Student: The site on YgiN, a quinol monooxygenase from Stigmatella, mixes greasy side chains with glutamates across helices and a strand. How does a nanobody cover the former without burying the latter's charges unpaired?

The target: MTHKVCVVVRMKTKSGGEESLLQLMRMLKEQTLQEEGVIRYEPVQSQQDPTLFFLMEEWASETVLNTHLALPHMEKVFSELQALLAAPAEISLCRAVA

The starting nanobody: QVQLVESGGGLVQAGGSLRLSCAASGYTSSIFTMGWFRQAPGKEREGVAAMLTAASFALYADSVKGRFTISRDKGKNTVYLQMDSLKPEDTATYYCAAGNTLSLEMRNPQWGQGTQVTVSS

In silico complex, binder last:
């Protein structure tokens, strides 16, 4: 018996980094959707502020999310992400409601 | 339920080092955030460093990058703050925090009791 885990990531790019972040998110989504236990992995961009992005994630269990975060390529992904962001990403661990 | 116990504070001369530790107990989840905040007299509490317990990456305030390192002990739900090249401006009460958001502006975290760090010139 496992509980699903939701994750919401808020990302604010440096001015001019929007296309680079979009490309990173597309690549990461393609890779992540191949992983066992991912349910949702959806990067989105604010309509009013093109430097503001959110990533909406859903995972079958904490174990699945732990496995994803431990994949070797994720260290590089985090490093590339930090280089593009104006401030550190905010990562929220959530549960579904309603 | 969740308890955080800090240790390692003290008095040190500028340029010196200290290592703070924070042991967490009472958690039932394998994934949560832990971090360090500090508050100097007359100032607001500010985030210093934070990490997810399940990941090998962390966030740092600009004022401490390159000098402070947060790390963890997988077997004991313990996080550490290695503070090198300390400056008098680092003088503050340092609080361990635990929560569900990896951010230097955690909302409603669980707090430890705080440990004093004093850096003399």
């Amino acid at each position: 018996m496992t509980h699903k885990v939701c994750v919401v990531v808020r990302m604010k790019t440096k001015s001019g980094g929007e296309e680079s972040l979009l490309q990173l998110m597309r690549m990461l989504k393609e890779q992540t959707l191949q992983e066992e236990g991912v349910i949702r992995y959806e990067p989105v961009q604010s309509q009013q502020d093109p430097t503001l992005f959110f990533l909406m994630e859903e995972w079958a269990s904490e174990t699945v999310l732990n496995t994803h975060l431990a994949l070797p390529h994720m260290e590089k992904v985090f490093s590339e992400l930090q280089a593009l962001l104006a401030a550190p990403a905010e990562i929220s661990l959530c549960r579904a409601v309603a | 339920q969740v308890q955080l116990v800090e240790s390692g504070g003290g008095l040190v001369q500028a340029g010196g080092s200290l290592r703070l530790s924070c042991a967490a107990s009472g958690y039932t989840s394998s994934i949560f955030t832990m971090g360090w905040f500090r508050q100097a007299p007359g100032k607001e509490r500010e985030g210093v460093a934070a990490m997810l317990t399940a990941a090998s990456f962390a966030l740092y305030a600009d004022s401490v990058k390159g000098r402070f390192t947060i790390s963890r002990d997988k077997g004991k739900n313990t996080v550490y703050l290695q503070m090198d090249s300390l400056k008098p401006e680092d003088t503050a009460t340092y609080y361990c925090a635990a929560g569900n958001t990896l951010s230097l502006e955690m909302r409603n975290p669980q707090w430890g009791q705080g440990t004093q760090v004093t850096v003399s010139s």

Tutor: Every structure and outcome here is a computed prediction, untested by experiment. Numbering is sequential along each chain, not an antibody scheme.

Initially, the binder's CDR1 loop hydrogen-bonds to target Glu62 and Asn66. In CDR2, Phe57 rests against target Phe78 and Ile91, and Leu59 against target Pro88. In CDR3, Asn100 and Leu102 pair backbones with target Leu93 and Ile91, while Ser103 meets target Glu90.

Student: Would ordering Phe57Asp give me a better predicted binder?

Tutor: No, a far worse one is predicted, with no reliable placement. A carboxylate probably cannot replace a ring against the nonpolar target residues Phe78 and Ile91.

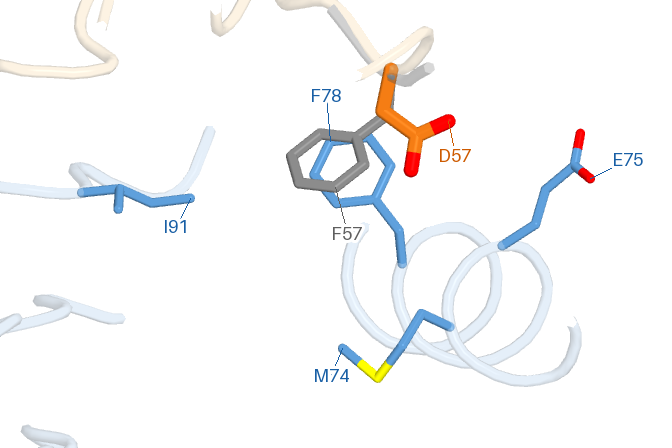
Phe57Asp overlaid on the earlier pose, with the old side chain gray, the new orange, and target Met74, Glu75, Phe78 and Ile91 blue. Throughout, dashed lines are the polar contacts of just the one model drawn; the text follows the consensus of the predictions, so the two can differ.

Student: Does Ile31Pro + Phe32Trp + Leu102Ile leave predicted binding unchanged?

Tutor: Yes, roughly, so the start remains the incumbent. Proline loses isoleucine's contacts with target Glu62, Leu65, Asn66 and Leu93. The pose shifts, and tryptophan covers target Leu65, Leu69, Ile91 and Leu93 and hydrogen-bonds to Asn66, perhaps compensating. Binder Ile102 keeps leucine's contacts.

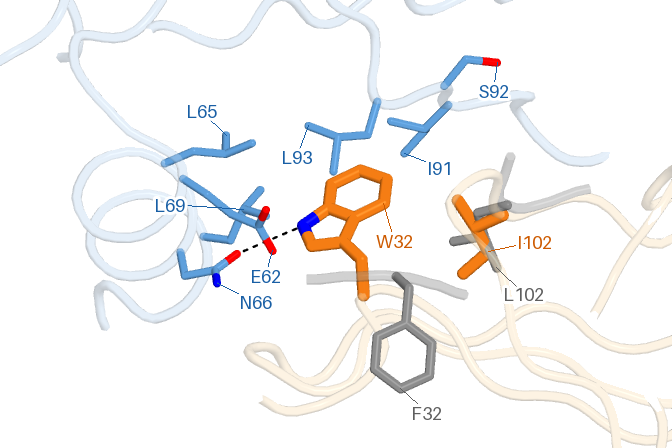
Phe32Trp + Leu102Ile with target Leu65, Asn66, Leu69, Ile91 and Leu93.

Student: Up, down, or flat: binding after Thr28Ile + Ala58Pro + Ser103Gly?

Tutor: Down, in the prediction, with no dependable pose. Binder Thr28 has no steady contact to lose, Ala58 only grazes target Phe78 and Gln82, and Ser103 meets target Glu90. Proline and glycine may disturb the backbone, but no mutation is isolated.

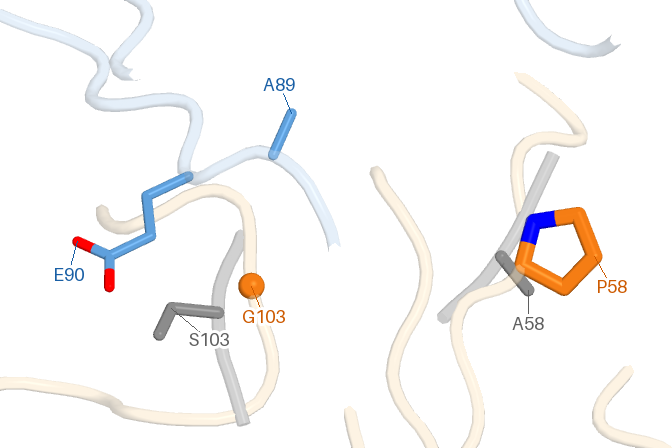
Ala58Pro + Ser103Gly overlaid on the earlier pose, with target Ala89 and Glu90.

Student: Would Phe32His + Thr33Val + Leu102Phe give me a better binder?

Tutor: Yes, it is predicted to, and it becomes the incumbent. Binder Phe102 keeps the backbone bond to target Ile91 and also reaches Phe78. Histidine lies against target Glu62 and Leu93, where phenylalanine only brushes Leu93, and valine, like threonine, makes no steady contact. CDR2 gains target Leu69 and Met74. Broader nonpolar contact plausibly helps, though the credit is shared.

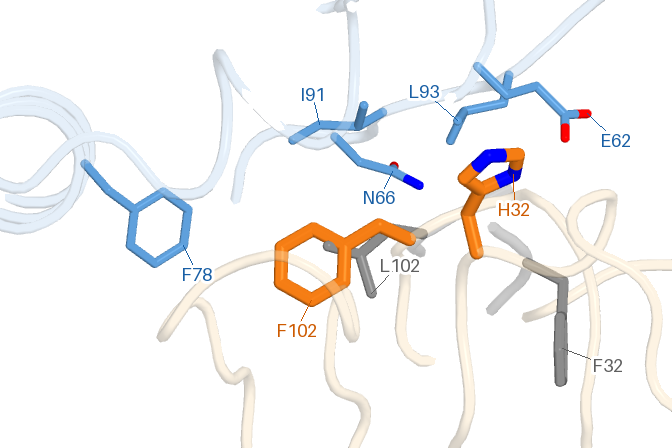
Phe32His + Leu102Phe with target Glu62, Phe78, Ile91 and Leu93.

Student: Does Phe57Lys leave binding unchanged?

Tutor: No, predicted binding falls sharply, and the placement becomes uncertain. The incumbent's ring lies on target Met74 and Phe78, which probably offer little to a charged amine.

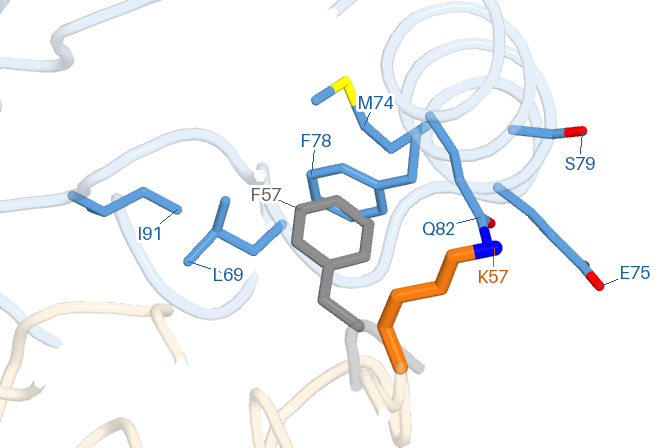
Phe57Lys with target Met74, Glu75 and Phe78.

Student: Up, down, or flat after Val33Asp + Phe57Trp + Ala58Pro?

Tutor: Far down, as modelled, with no trustworthy pose. The ring touching target Met74 and Phe78 grows, its neighbour stiffens, and a charge replaces a valine with no steady target contact. Any of these could be responsible.

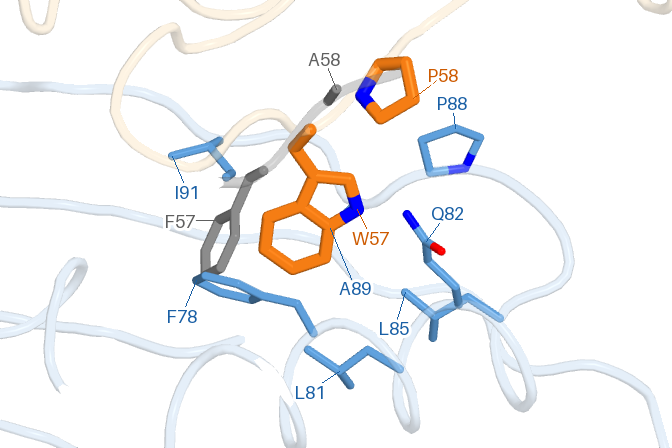
Phe57Trp + Ala58Pro with target Phe78, Gln82, Pro88 and Ile91.

Student: Would ordering Phe102Tyr improve on the incumbent?

Tutor: No, expect a far worse binder. One added hydroxyl leaves the complex without a convincing arrangement. The space by target Phe78 and Ile91 may be too tight or too nonpolar for it.

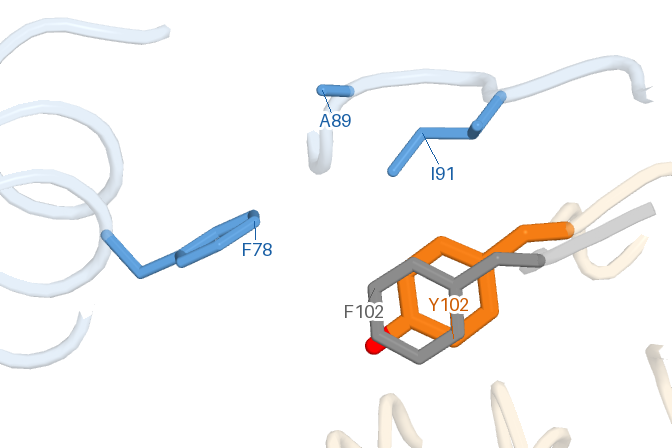
Phe102Tyr with target Phe78, Ala89 and Ile91.

Student: Does Ser29Tyr + His32Phe + Phe102Ile leave binding unchanged?

Tutor: No, computed binding drops steeply. In the incumbent, serine grazes target Glu62, histidine meets Glu62 and Leu93, and phenylalanine spans Phe78 and Ile91. Losing that last ring may matter, but three mutations and an uncertain pose leave the cause open.

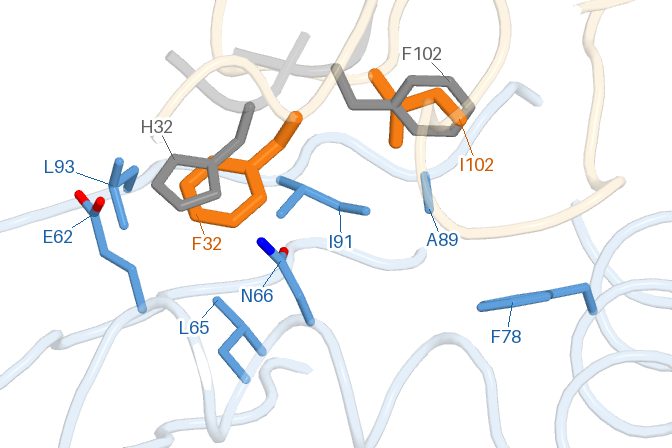
His32Phe + Phe102Ile with target Glu62, Phe78, Ile91 and Leu93.

Student: Up, down, or flat after Phe102Ser?

Tutor: Down, by prediction. Serine retains the backbone pairing and adds hydrogen bonds to the backbone of target Ala89 and Ile91. These apparently fail to repay the lost packing against target Phe78 and Ile91. Binder Phe57 also trades target Met74 for Ile91.

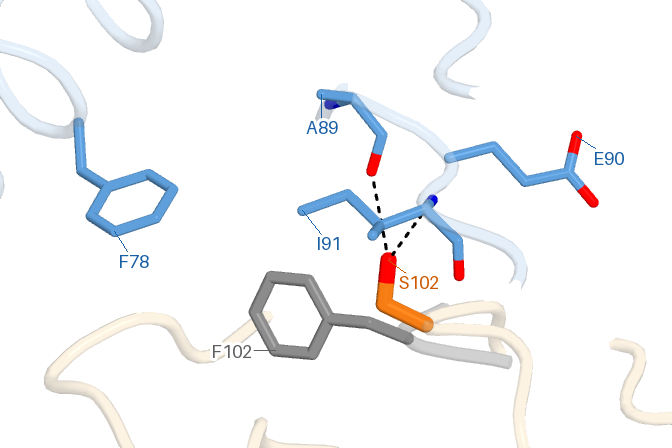
Phe102Ser with target Phe78, Ala89 and Ile91.

Student: Would Ser103Gly give me a better binder?

Tutor: No, a much worse one is predicted, without a settled pose. Glycine removes the side chain touching target Glu90, and may loosen the stretch of CDR3 that pairs with the strand.

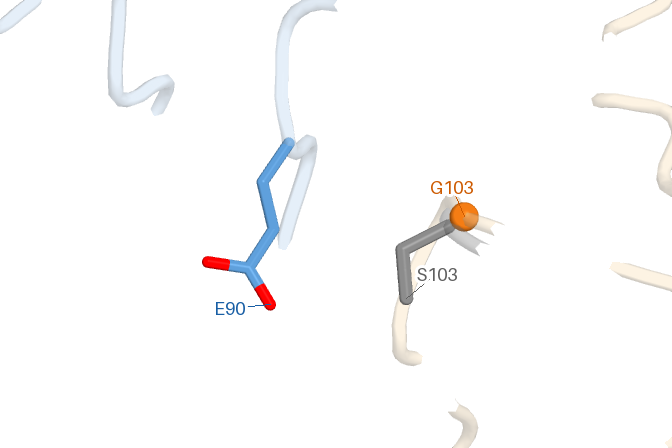
Ser103Gly overlaid on the earlier pose, with target Glu90.

Student: Does Ala58Phe leave binding unchanged?

Tutor: No, predicted binding goes up, and the mutation joins the incumbent. Like alanine, the ring only skims target Phe78, so its own contacts don't explain the gain. Binder Phe57 regains target Ile91, suggesting an indirect effect.

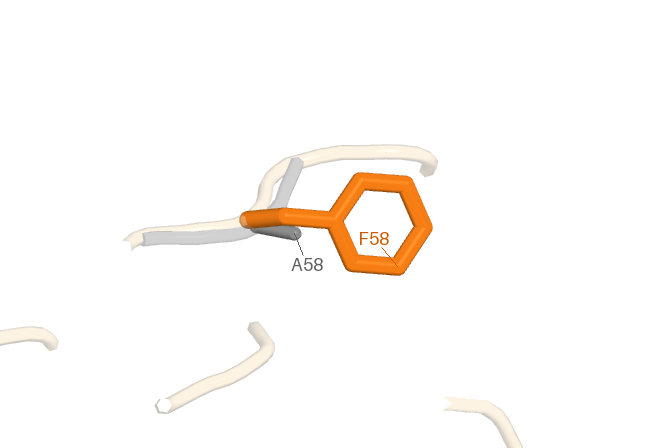
Ala58Phe, with no target residue close enough to draw.

Student: Up, down, or flat after Ser29Arg?

Tutor: Flat, as computed, so serine stays. It only brushes target Glu62, and arginine merely brushes Glu62 and His3. An opposite charge nearby does not guarantee a salt bridge.

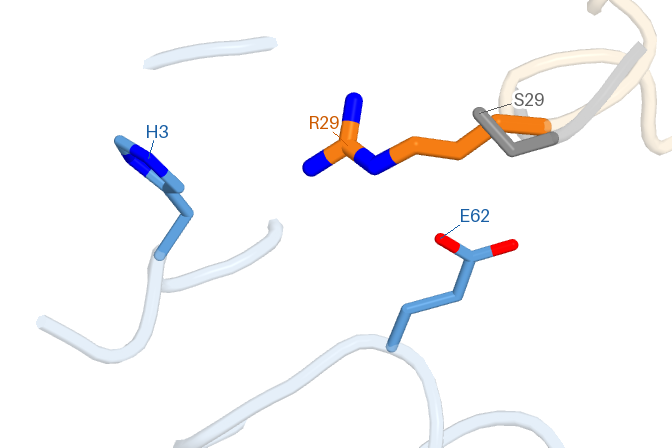
Ser29Arg with target His3 and Glu62.

Student: Would ordering His32Phe give me a better binder than I have now?

Tutor: Yes, a better predicted binder, and the new incumbent. Histidine's hydrogen bond to target Glu62 goes, but the restored phenylalanine contacts target Ile91 as well as Leu93, while binder Ser30 bonds to the glutamate. That division of polar and nonpolar work seems preferable. The same mutation appears in an earlier losing trio, so a group's result cannot judge each member.

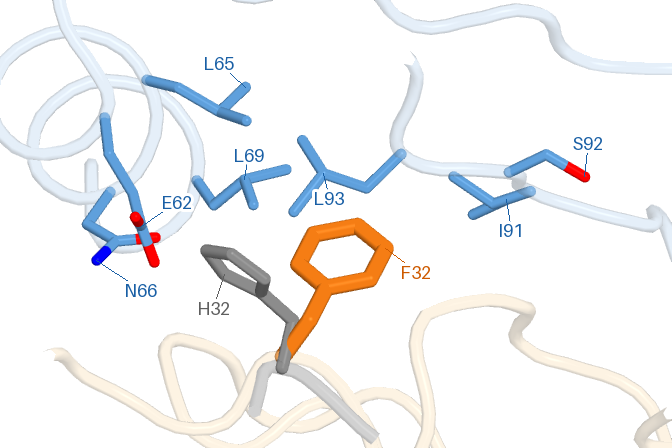
His32Phe with target Glu62, Ile91 and Leu93.

Student: Does Ala55Arg + Phe57Trp + Ser103Asp leave binding unchanged?

Tutor: No, modelled binding goes far down. Arginine exchanges alanine's packing on target Leu69 for a bond to its backbone, contact with Ala70 and a salt bridge to Glu75. Tryptophan gains target Leu69 but loses Ile91. Aspartate puts negative charge beside target Glu90, and binder Ser30, Ser56 and Thr101 lose contacts. Repulsion is a plausible contributor, though not isolated.

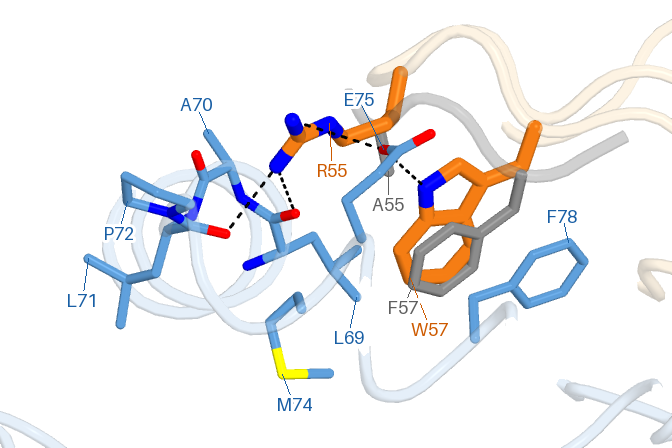
Ala55Arg + Phe57Trp with target Leu69, Ala70, Met74, Glu75 and Phe78.

Student: Up, down, or flat for Phe57Lys on this incumbent?

Tutor: Far down in the prediction. Lysine forms a salt bridge with target Glu75 and still touches Phe78, but loses Met74 and Ile91. Among other rearrangements, binder Phe102 leaves target Phe78. The charge pair seems a poor exchange for that hydrophobic cluster.

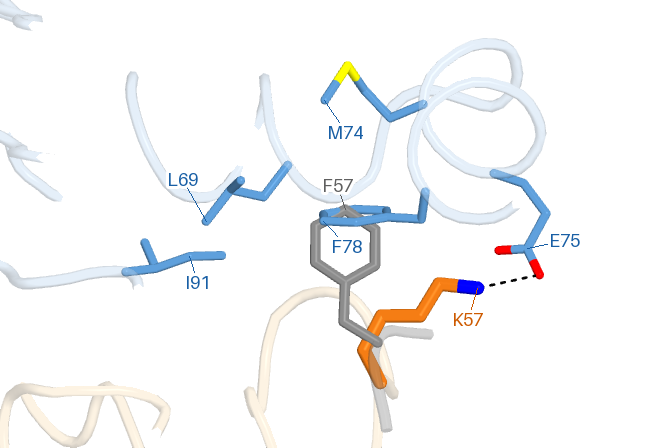
Phe57Lys with target Met74, Glu75, Phe78 and Ile91.

Student: Would Ala55Ile give me a better binder?

Tutor: No, a far worse one is expected, with no reliable placement. Alanine already sits against target Leu69, perhaps leaving no room for a branched side chain, however greasy.

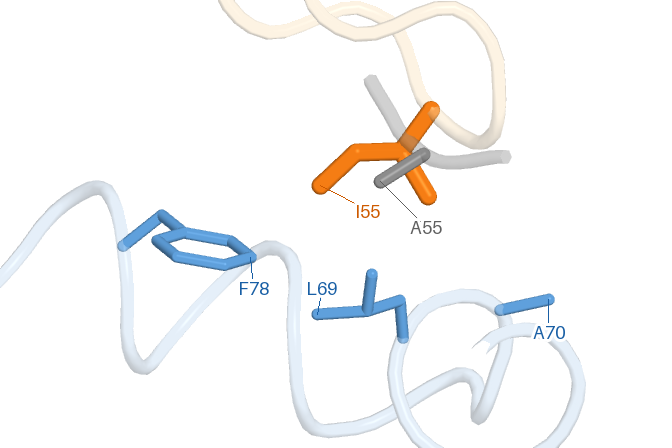
Ala55Ile with target Leu69, Ala70 and Phe78.

Student: Does Phe102His leave binding unchanged?

Tutor: No, predicted binding falls a long way. Histidine keeps the backbone bond and packing with target Ile91 but misses Phe78, while CDR2 loses contacts with target Met74 and Glu75. A smaller, polar ring apparently suits this patch poorly.

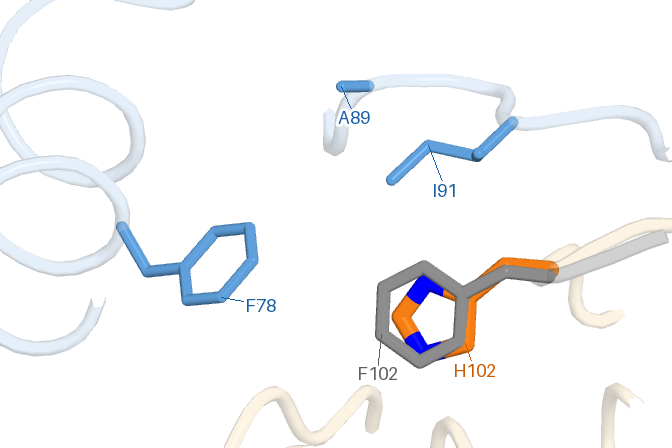
Phe102His with target Phe78, Ala89 and Ile91.

Student: Up, down, or flat after Ser56Ala + Leu59Val + Ser103Val?

Tutor: Far down, as modelled. Alanine loses serine's contact with target Glu75, though the valines still meet target Pro88 and Glu90. CDR2 gains target Gln82, but binder Ser30, Phe57 and Thr101 let go of target Glu62, Met74 and Glu90, respectively. These scattered losses cannot be assigned to one mutation.

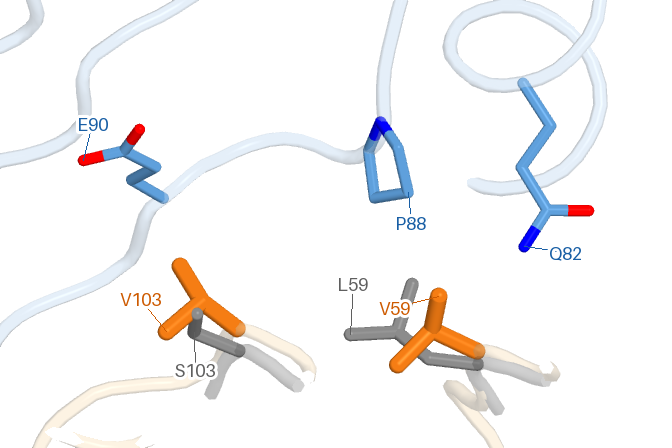
Leu59Val + Ser103Val with target Gln82, Pro88 and Glu90.

Student: Would ordering Phe102Leu give me a better binder?

Tutor: No, a worse one is predicted. Leucine holds target Ile91 without reaching Phe78, and binder Phe32 loses target Ile91 and Leu93, although CDR1 gains contacts with target Glu62. This lone reversal supports a contribution from binder Phe102 itself.

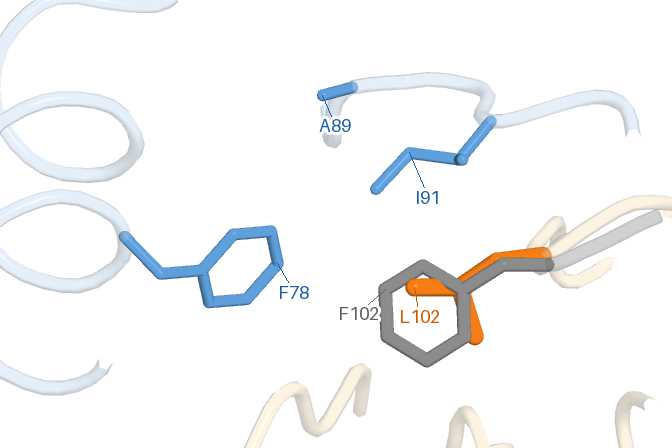
Phe102Leu with target Phe78, Ala89 and Ile91.

Student: Which design comes out best?

Tutor: The one carrying Thr33Val + Ala58Phe + Leu102Phe, with its original Phe32 restored. It is predicted to bind far better than the start, with moderate confidence in the interface.

Its sequence: QVQLVESGGGLVQAGGSLRLSCAASGYTSSIFVMGWFRQAPGKEREGVAAMLTAASFFLYADSVKGRFTISRDKGKNTVYLQMDSLKPEDTATYYCAAGNTFSLEMRNPQWGQGTQVTVSS

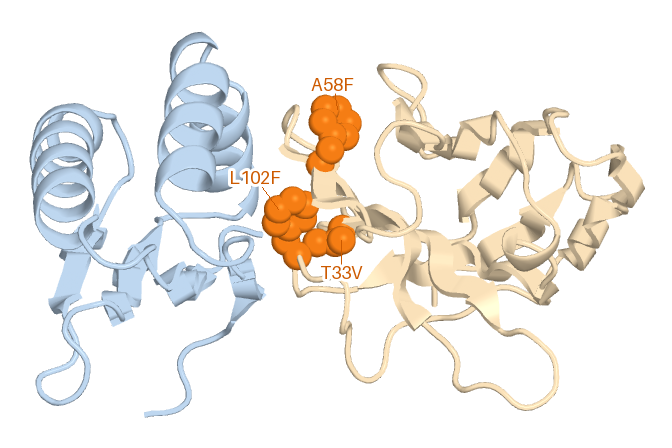
The final complex, target pale blue and binder pale orange, with Thr33Val + Ala58Phe + Leu102Phe as orange spheres.

Student: So what does this target want from a binder?

Tutor: The predictions favor phenylalanines at binder positions 57 and 102, sharing target Phe78 and Ile91, and another at 32 over target Ile91 and Leu93. Backbone bonds from binder Asn100 and Phe102 hold the strand alongside. Binder Phe58 is favored too, probably indirectly, whereas Val33 is never tested alone.

Around that centre, they favor keeping small binder residues: Ala55 against target Leu69, and Ser103 beside target Glu90. Binder Ser30 and Ser56 meet target Glu62 and Glu75, though their separate worth is unknown.

They disfavor charge at binder position 57, isoleucine's bulk at 55 and glycine at 103. At 102, leucine and serine fall short, and polar rings fare especially badly. New hydrogen bonds or salt bridges do not rescue predicted binding in these variants when the nonpolar centre is disturbed.